Q: The target is the mRNA interferase RelE/StbE from Hyphomicrobiales, or possibly one domain of it: MKPITYTPSAVRALTKLQKSMRLAIVEKLGRYAETGAGDVRALTGRPGARLRVGDYRIVFIETDDAIQVHAIGHRRDIYD

The starting binder is a nanobody: QVQLVESGGGSVQAGGSLRLSCAASGNTDSIYSMGWFRQGPGKEREGVASINTRSGSTYYTDSVKGRFTISQDNAKNTIYLQMNSLKPEDTAMYFCAGTKLRYLLTLYGFAYDYWGRGTQVTVSS

Predicted structure:
């Protein structure tokens, strides 16, 4: 299973969330890393992907060695 | 509903070894990952080692690789941290943590639900 790392901005976004949503995001990222399962779409016209969890979008870069989470935002913040 | 109790801390000279234990009690069937965190004087808490108790997978912070080993005894609901070649910078309060998340192997404290009270490790030169 690839390790999941978070940029400092992603950590700040996660710590501002209600605990239940933060844990849901972390679990769904972990499931994707372990199994490949999840609502994941490649980003259009740039490297990376996004995972949908409820009304939140998690933007990440996946390499052979790791998954690095770059951003977490509510859909009202125009990530979609 | 889950209690975590650390033990095995103490004082040791640089180069020495200590073995920490963390016993989990209560509704432990729901815990899928556990880990060790530490907080030195004037520092932020940092992850040291984690283990997925179902798969046995482990993950370590770079500064302890080759010196520290996390392990488990599933029959006792206990994890261990074997700390060898101790250095003064390893001085910290060491905390055991646990989570119900199935797909977790991380050193990020925000992912952990249950925390022990900590055990002090002091390494003198």
């Amino acid at each position: 299973m690839k390790p999941i790392t978070y940029t400092p901005s992603a950590v700040r976004a996660l710590t501002k969330l209600q605990k239940s949503m933060r844990l849901a995001i972390v679990e769904k990222l972990g499931r994707y890393a372990e199994t490949g399962a999840g609502d994941v779409r490649a980003l259009t016209g740039r490297p990376g992907a996004r995972l949908r969890v409820g009304d939140y979008r998690i933007v990440f870069i996946e390499t052979d060695d790791a998954i690095q989470v770059h951003a977490i935002g509510h859909r009202r913040d125009i990530y979609d | 509903q889950v209690q975590l109790v650390e033990s095995g801390g103490g004082s040791v000279q640089a180069g020495g070894s200590l073995r920490l234990s963390c016993a989990a009690s209560g509704n432990t069937d729901s815990i899928y990952s556990m880990g060790w965190f530490r907080q030195g004087p004037g520092k932020e808490r940092e992850g040291v080692a984690s283990i997925n108790t179902r798969s046995g997978s482990t993950y370590y912070t770079d500064s302890v690789k080759g010196r520290f080993t996390i392990s488990q005894d599933n029959a006792k609901n206990t994890i261990y941290l074997q700390m060898n070649s101790l250095k003064p910078e390893d001085t910290a309060m060491y905390f055991c943590a646990g989570t119900k998340l199935r797909y977790l192997l991380t050193l990020y404290g925000f992912a952990y639900d249950y925390w022990g009270r900590g055990t002090q490790v002091t390494v003198s030169s």

Where do they meet?

A: Every structure and outcome here is a prediction, and none rests on a measurement. Numbering runs sequentially along each chain, without an antibody scheme. The site spans the target's N-terminal strand and neighbouring helices, and the binder reaches it mainly through its CDR3 loop. Binder Leu101 lies against target Leu23, Val26 and Glu27, and binder Tyr103 against Gly30, Arg31 and Glu34. The binder's Tyr108 covers target Thr5, Tyr6 and Val11, while its Phe110 sits among Tyr6, Val11, Leu14, Arg22 and Val26. Binder Asp113 forms a salt bridge with target Lys19, and Tyr59 of CDR2 touches target Pro3. Each variant is compared with the parent sequence, meaning the best design so far.

Q: What does Tyr103→Phe do in the binder?

A: It leaves the score about level, so the parent sequence stays. The ring still rests on target Gly30, Arg31 and Glu34, although binder Tyr108 loses touch with target Val11. The tyrosine hydroxyl appears to add little.

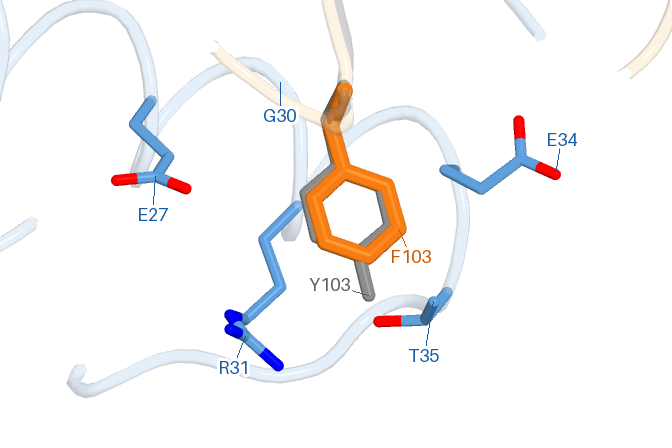
Tyr103→Phe near target Gly30, Arg31 and Glu34, with the old side chain gray, the new one orange and target residues blue. Only one of the repeated predictions is pictured each time, with dashes for its possible hydrogen bonds; some don't hold up in repeat predictions, and the text doesn't count them.

Q: And Leu101→Ile + Asp113→Asn?

A: That variant is less likely to bind, by the model, and has no reliable placement. Isoleucine branches closer to the backbone, which may alter the fit against target Leu23 and Val26, and asparagine lacks the charge that pairs with target Lys19. Either could be responsible.

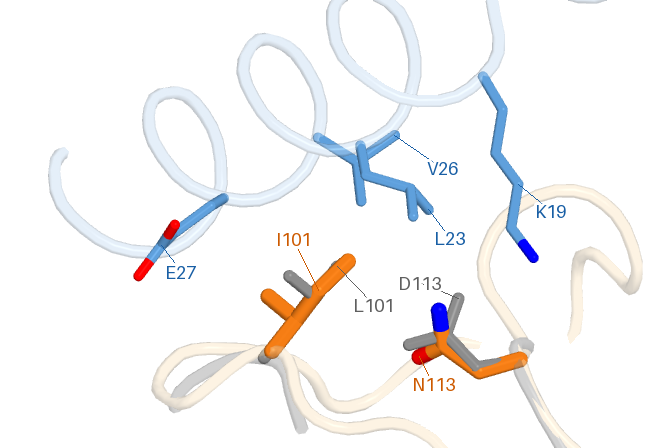
Leu101→Ile + Asp113→Asn beside target Lys19, Leu23, Val26 and Glu27.

Q: How does Tyr103→Gly fare?

A: It is inferior by the score, and the binder's position becomes uncertain. Glycine leaves no side chain to cover target Gly30, Arg31 and Glu34, and probably loosens the loop too.

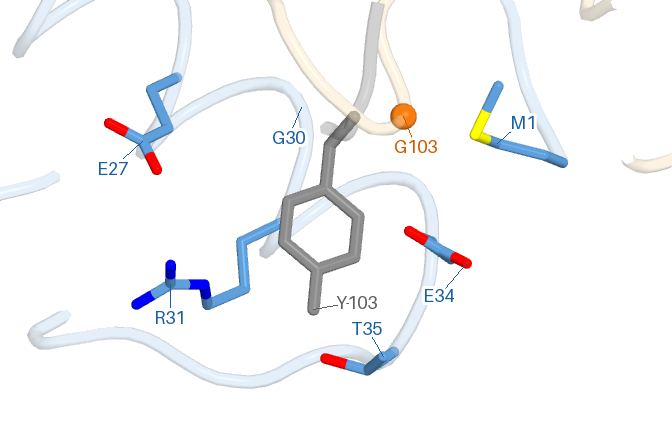
Tyr103→Gly facing target Gly30, Arg31 and Glu34.

Q: What about Arg102→Ser + Phe110→Asn?

A: Binding is less likely, by the model, which settles on no clear arrangement. In the parent sequence, Arg102 only grazes target Glu27, whereas Phe110 fills a largely hydrophobic patch. Polar asparagine plausibly suits that patch poorly, though the mutations are not separated.

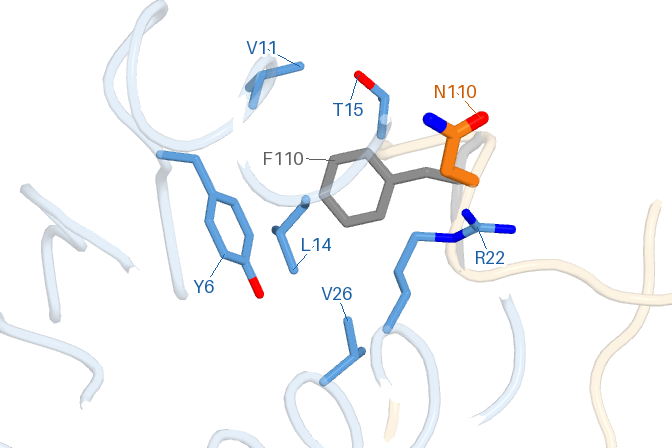
Phe110→Asn, with the variant laid onto the earlier design's pose, among target Tyr6, Val11, Leu14 and Val26.

Q: What comes of Leu101→Gly + Tyr103→Leu?

A: The variant is far inferior by the score. Its contacts cannot be assigned with confidence, but it removes the side chain lying on target Leu23 and Val26 and replaces the flat ring over target Gly30. Both changes may weaken the predicted hold on the same helix.

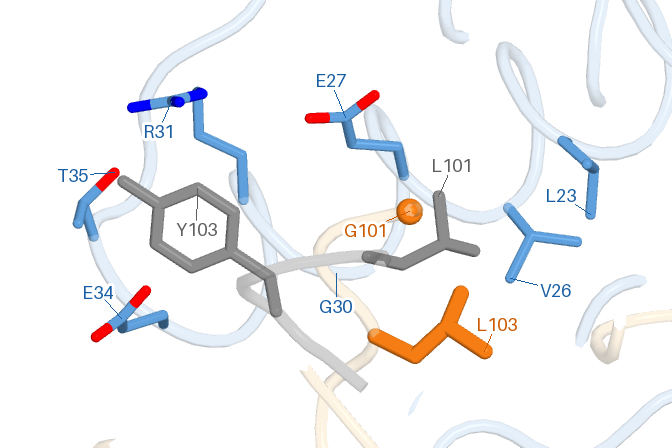
Leu101→Gly + Tyr103→Leu along target Leu23, Val26, Gly30 and Glu34.

Q: And Phe110→Trp + Asp113→Tyr?

A: By the model, this one is far less likely to bind, and no dependable complex emerges. Tryptophan may crowd the space between target Tyr6, Leu14 and Val26, while tyrosine cannot form the salt bridge to target Lys19. Their shares of the loss are unknown.

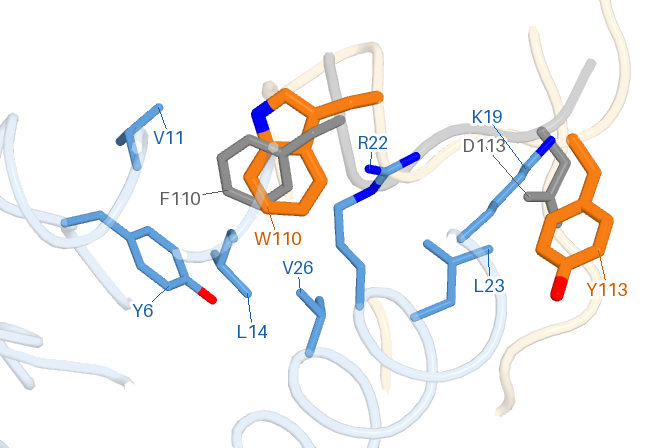
Phe110→Trp + Asp113→Tyr with target Tyr6, Leu14, Lys19 and Val26.

Q: What does Leu101→Glu do?

A: It makes binding far less likely, by the model, and leaves the docking unresolved. Leucine offers a hydrophobic surface to target Leu23 and Val26. Glutamate would put a charge there, close to the target's negative Glu27, which probably explains the drop.

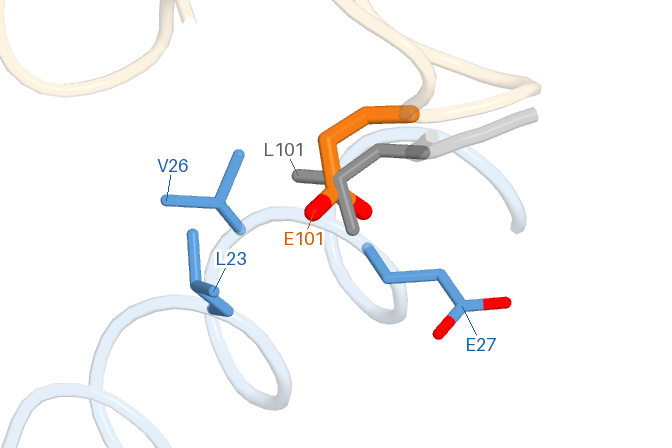
Leu101→Glu next to target Leu23, Val26 and Glu27.

Q: How about Tyr103→Gln + Leu105→Trp?

A: The pair is inferior by the score, with no trustworthy geometry. Flexible glutamine replaces the ring on the target helix, and bulky tryptophan replaces a CDR3 leucine that just brushes target Met1. Either lost packing or crowding could account for it.

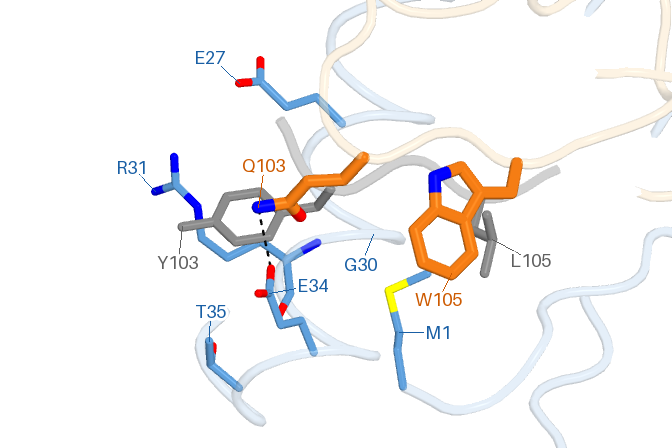
Tyr103→Gln + Leu105→Trp near target Met1, Gly30, Arg31 and Glu34.

Q: And Tyr103→His?

A: It is about as likely to bind, by the model, so the starting design remains the parent sequence. Histidine keeps the packing on target Gly30 and Arg31 and hydrogen-bonds to Glu34. As with phenylalanine, a flat ring seems to suit the open spot that a glycine leaves on a helix.

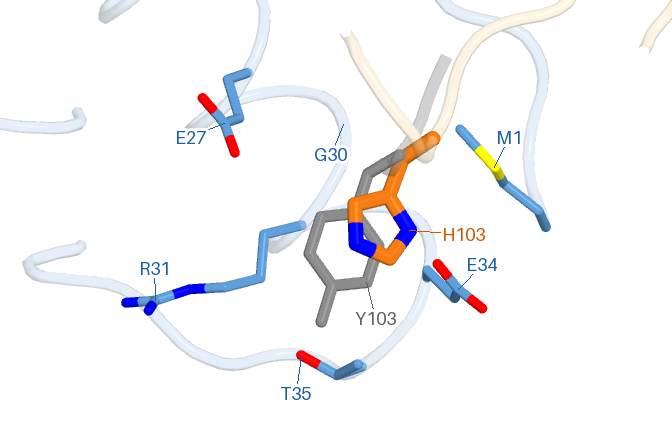
Tyr103→His over target Gly30, Arg31 and Glu34.

Q: What happens with Leu104→Val?

A: The variant is superior by the score and becomes the parent sequence. Both side chains make only marginal contact with target Met1 and Val26, so the effect may come through the shape of CDR3. Binder Asn52 now touches target Met1, binder Ser57 hydrogen-bonds to that residue's backbone, and the backbone of binder Arg102 bonds to target Glu27. Binder Phe110 loses its backbone hydrogen bond to target Arg22.

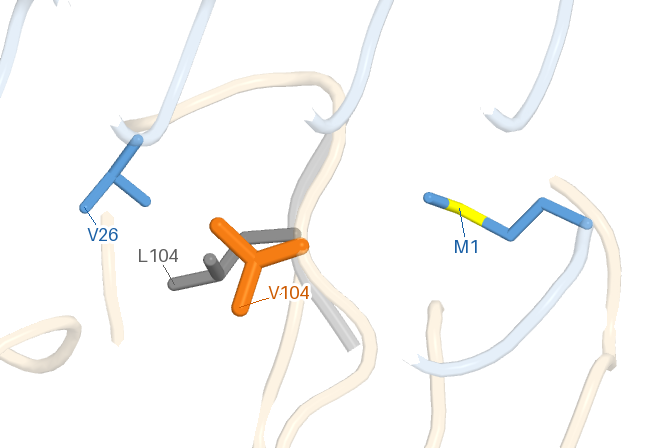
Leu104→Val with target Met1 and Val26.

Q: And Lys100→Ser + Asp113→Glu?

A: This variant is far more likely to bind, by the model, and both mutations carry forward. CDR3 position 100 has no lasting target contact before or after. Binder Glu113 lies against target Leu23 in place of the salt bridge to Lys19, and binder Phe110 regains its bond to target Arg22. The binder's Asn52 and Ser57 let go of target Met1, as does its Leu105 of Pro3. These contacts do not explain so large a gain, and neither mutation can be credited alone.

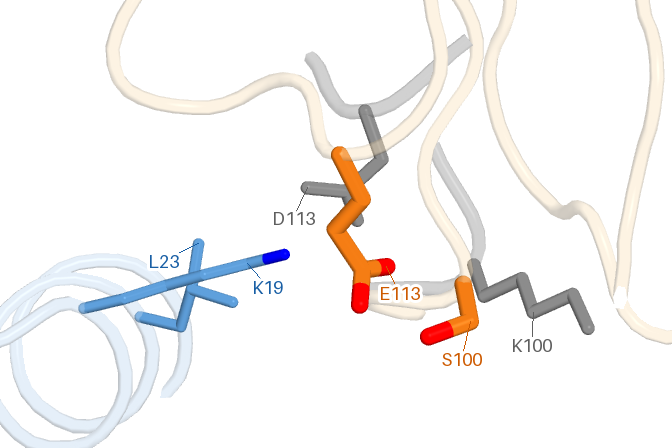
Lys100→Ser + Asp113→Glu with target Lys19 and Leu23.

Q: What of Arg102→Phe + Phe110→Val?

A: It is roughly tied by the score and is not kept. Binder position 102 still bonds to target Glu27 through its backbone. Val110 keeps the bond to target Arg22 but packs only against Leu14, and binder Tyr108 loses its hydrogen bond to the target's Tyr6 backbone. New links may compensate: binder Arg54 pairs with target Glu34, and binder Leu105 and Thr106 hydrogen-bond to the backbone of target Ile4.

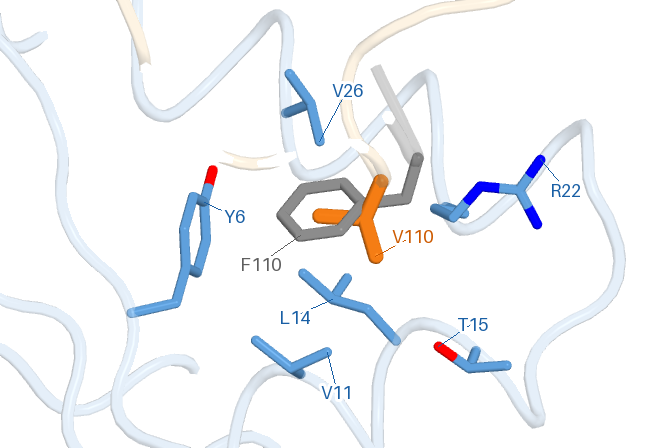
Phe110→Val among target Tyr6, Val11, Leu14, Arg22 and Val26.

Q: How does the binder do with Ser30→Gly + Tyr103→Gly?

A: It is less likely to bind, by the model. Position 30, in CDR1, makes no steady contact either way. In this parent sequence, Tyr103 also packs against target Glu27 and bonds to it through the backbone, whereas glycine only skims the target. Binder Leu101, Arg102 and Phe110 lose helix contacts too, and gains at target Met1, Pro3 and Ile4 apparently fail to compensate.

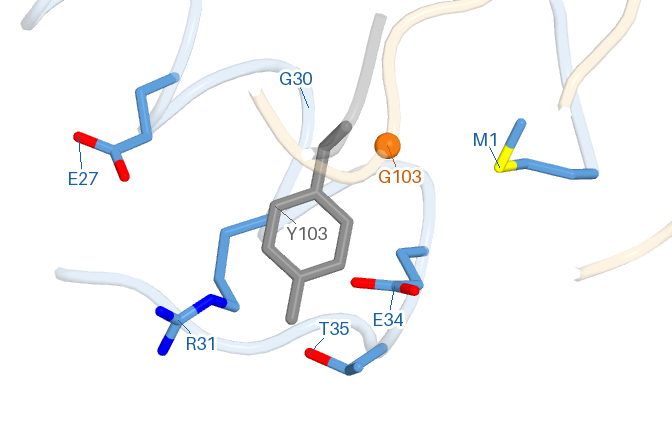
Tyr103→Gly near target Glu27, Gly30, Arg31 and Glu34.

Q: And Leu101→Phe + Leu105→Phe?

A: By the score, that is inferior. Phe101 keeps target Leu23 and Glu27 but loses Val26, suggesting a poorer fit, and Phe105 has no stable target contact. Binder Arg102 and Tyr103 lose their backbone bonds to target Glu27, although Tyr103 now reaches target Thr35 and binder Val104 settles against Val26 and Glu27.

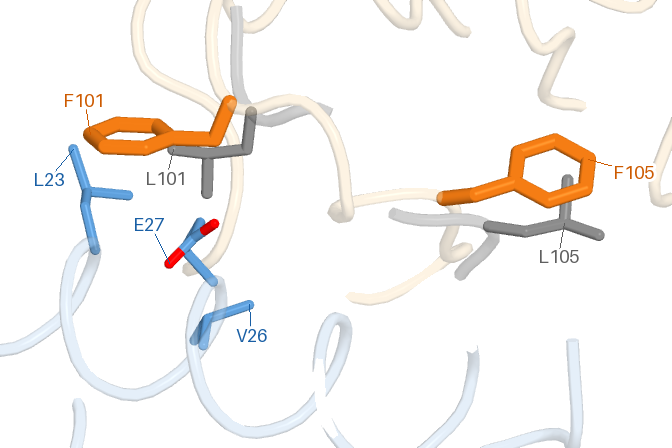
Leu101→Phe + Leu105→Phe with target Leu23, Val26 and Glu27.

Q: What about Leu101→Ile + Tyr103→Ser?

A: The result is far inferior by the score. Isoleucine touches the same target residues as leucine. Serine meets target Met1 and Gly30 and hydrogen-bonds to Glu34, but gives up Glu27 and Arg31, and binder Arg102 also releases Glu27. That points toward the missing ring, without clearing isoleucine.

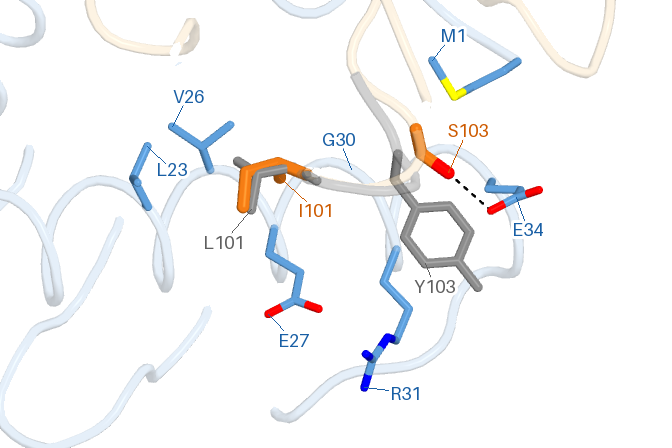
Leu101→Ile + Tyr103→Ser along target Leu23, Glu27, Gly30 and Glu34.

Q: How does Tyr103→Asn + Glu113→Gln turn out?

A: Binding is far less likely, by the model. Asn103 retains only target Gly30, and the bond from binder Arg102 to target Glu27 disappears. Gln113 rests against target Lys19 and Leu23 but has no negative charge to complement the lysine.

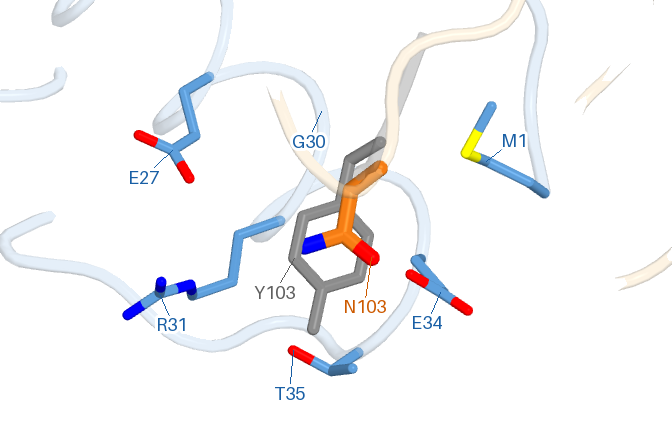
Tyr103→Asn beside target Glu27, Gly30, Arg31 and Glu34.

Q: And Tyr103→Asn alone?

A: It is inferior by the score, though less severely. Asparagine touches target Gly30 and Arg31 but misses Glu27 and Glu34, and binder Arg102 again loses its bond. The comparison suggests that Glu113→Gln adds its own cost, perhaps because the charge helps even without a steady salt bridge.

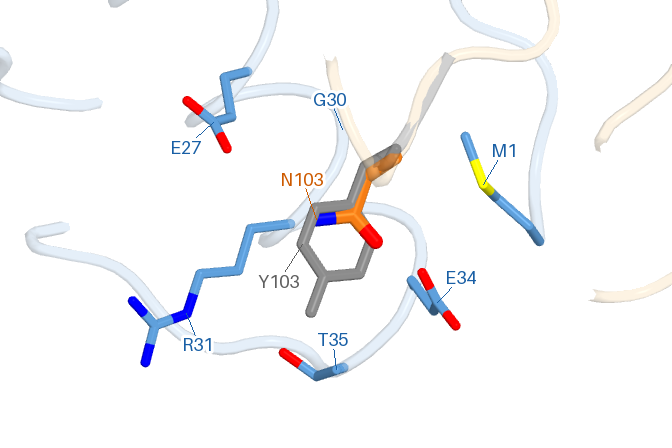
Tyr103→Asn facing target Glu27, Gly30, Arg31 and Glu34.

Q: What does Tyr103→Asp + Ala111→Phe give?

A: It gives a variant far less likely to bind, by the model, with no convincing position on the target. Aspartate may be repelled by target Glu27 and Glu34. Phenylalanine may also lack room where the small Ala111 of CDR3 lightly meets target Leu23 and Val26.

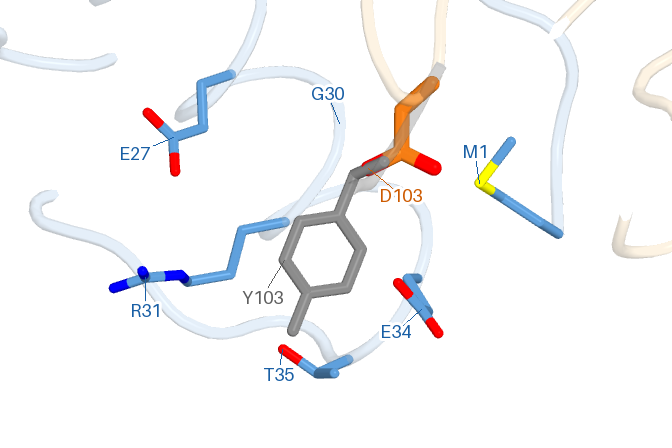
Tyr103→Asp near target Glu27, Arg31 and Glu34.

Q: And Ser33→Thr + Ser55→Arg in the binder?

A: This variant is superior by the score and becomes the parent sequence. Position 33, in CDR1, has no consistent target contact with either side chain. Neither does Ser55 in CDR2, but the longer, positive arginine forms a salt bridge with target Glu34. That is a plausible source of the gain, though the threonine may contribute.

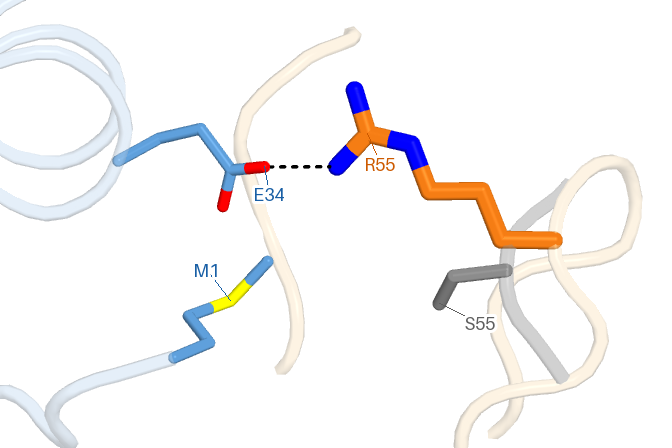
Ser55→Arg with target Met1 and Glu34.

Q: Which design is best overall?

A: The one carrying Ser33→Thr + Ser55→Arg + Lys100→Ser + Leu104→Val + Asp113→Glu. By the model, it is far more likely to bind than the start, and its interface is predicted with confidence. Its sequence is: QVQLVESGGGSVQAGGSLRLSCAASGNTDSIYTMGWFRQGPGKEREGVASINTRRGSTYYTDSVKGRFTISQDNAKNTIYLQMNSLKPEDTAMYFCAGTSLRYVLTLYGFAYEYWGRGTQVTVSS

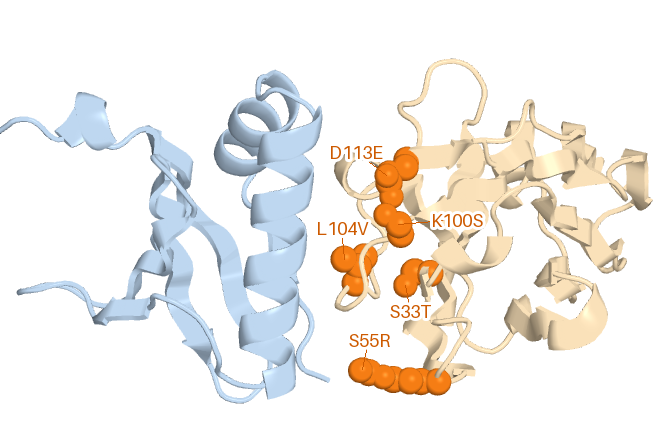
The whole final complex, with the target pale blue, the binder pale orange and side chains that differ from the start as orange spheres.

Q: What does this target want from a binder?

A: The predictions favor a CDR3 lying along the target helix from Leu23 to Glu34, with the backbone of binder positions 102 and 103 hydrogen-bonded to target Glu27. They favor leucine at 101 and a flat ring at 103, where tyrosine, phenylalanine and histidine do about equally well in the starting design. Binder Tyr108 and Phe110 cover the patch around target Tyr6 and Val11. Position 110 seems to prefer a hydrophobic side chain of moderate size, with valine tolerated in one paired variant.

Around that core, they favor valine at 104, glutamate at 113 near target Lys19 and Leu23, and arginine at 55 facing target Glu34, though the latter two each arrive with another mutation. They disfavor a negative charge at 101 and glycine or asparagine at 103. On the weaker evidence of paired mutations, they also disfavor other ringless residues at 103, asparagine or tryptophan at 110, a neutral residue at 113, and added bulk at 101, 105 or 111.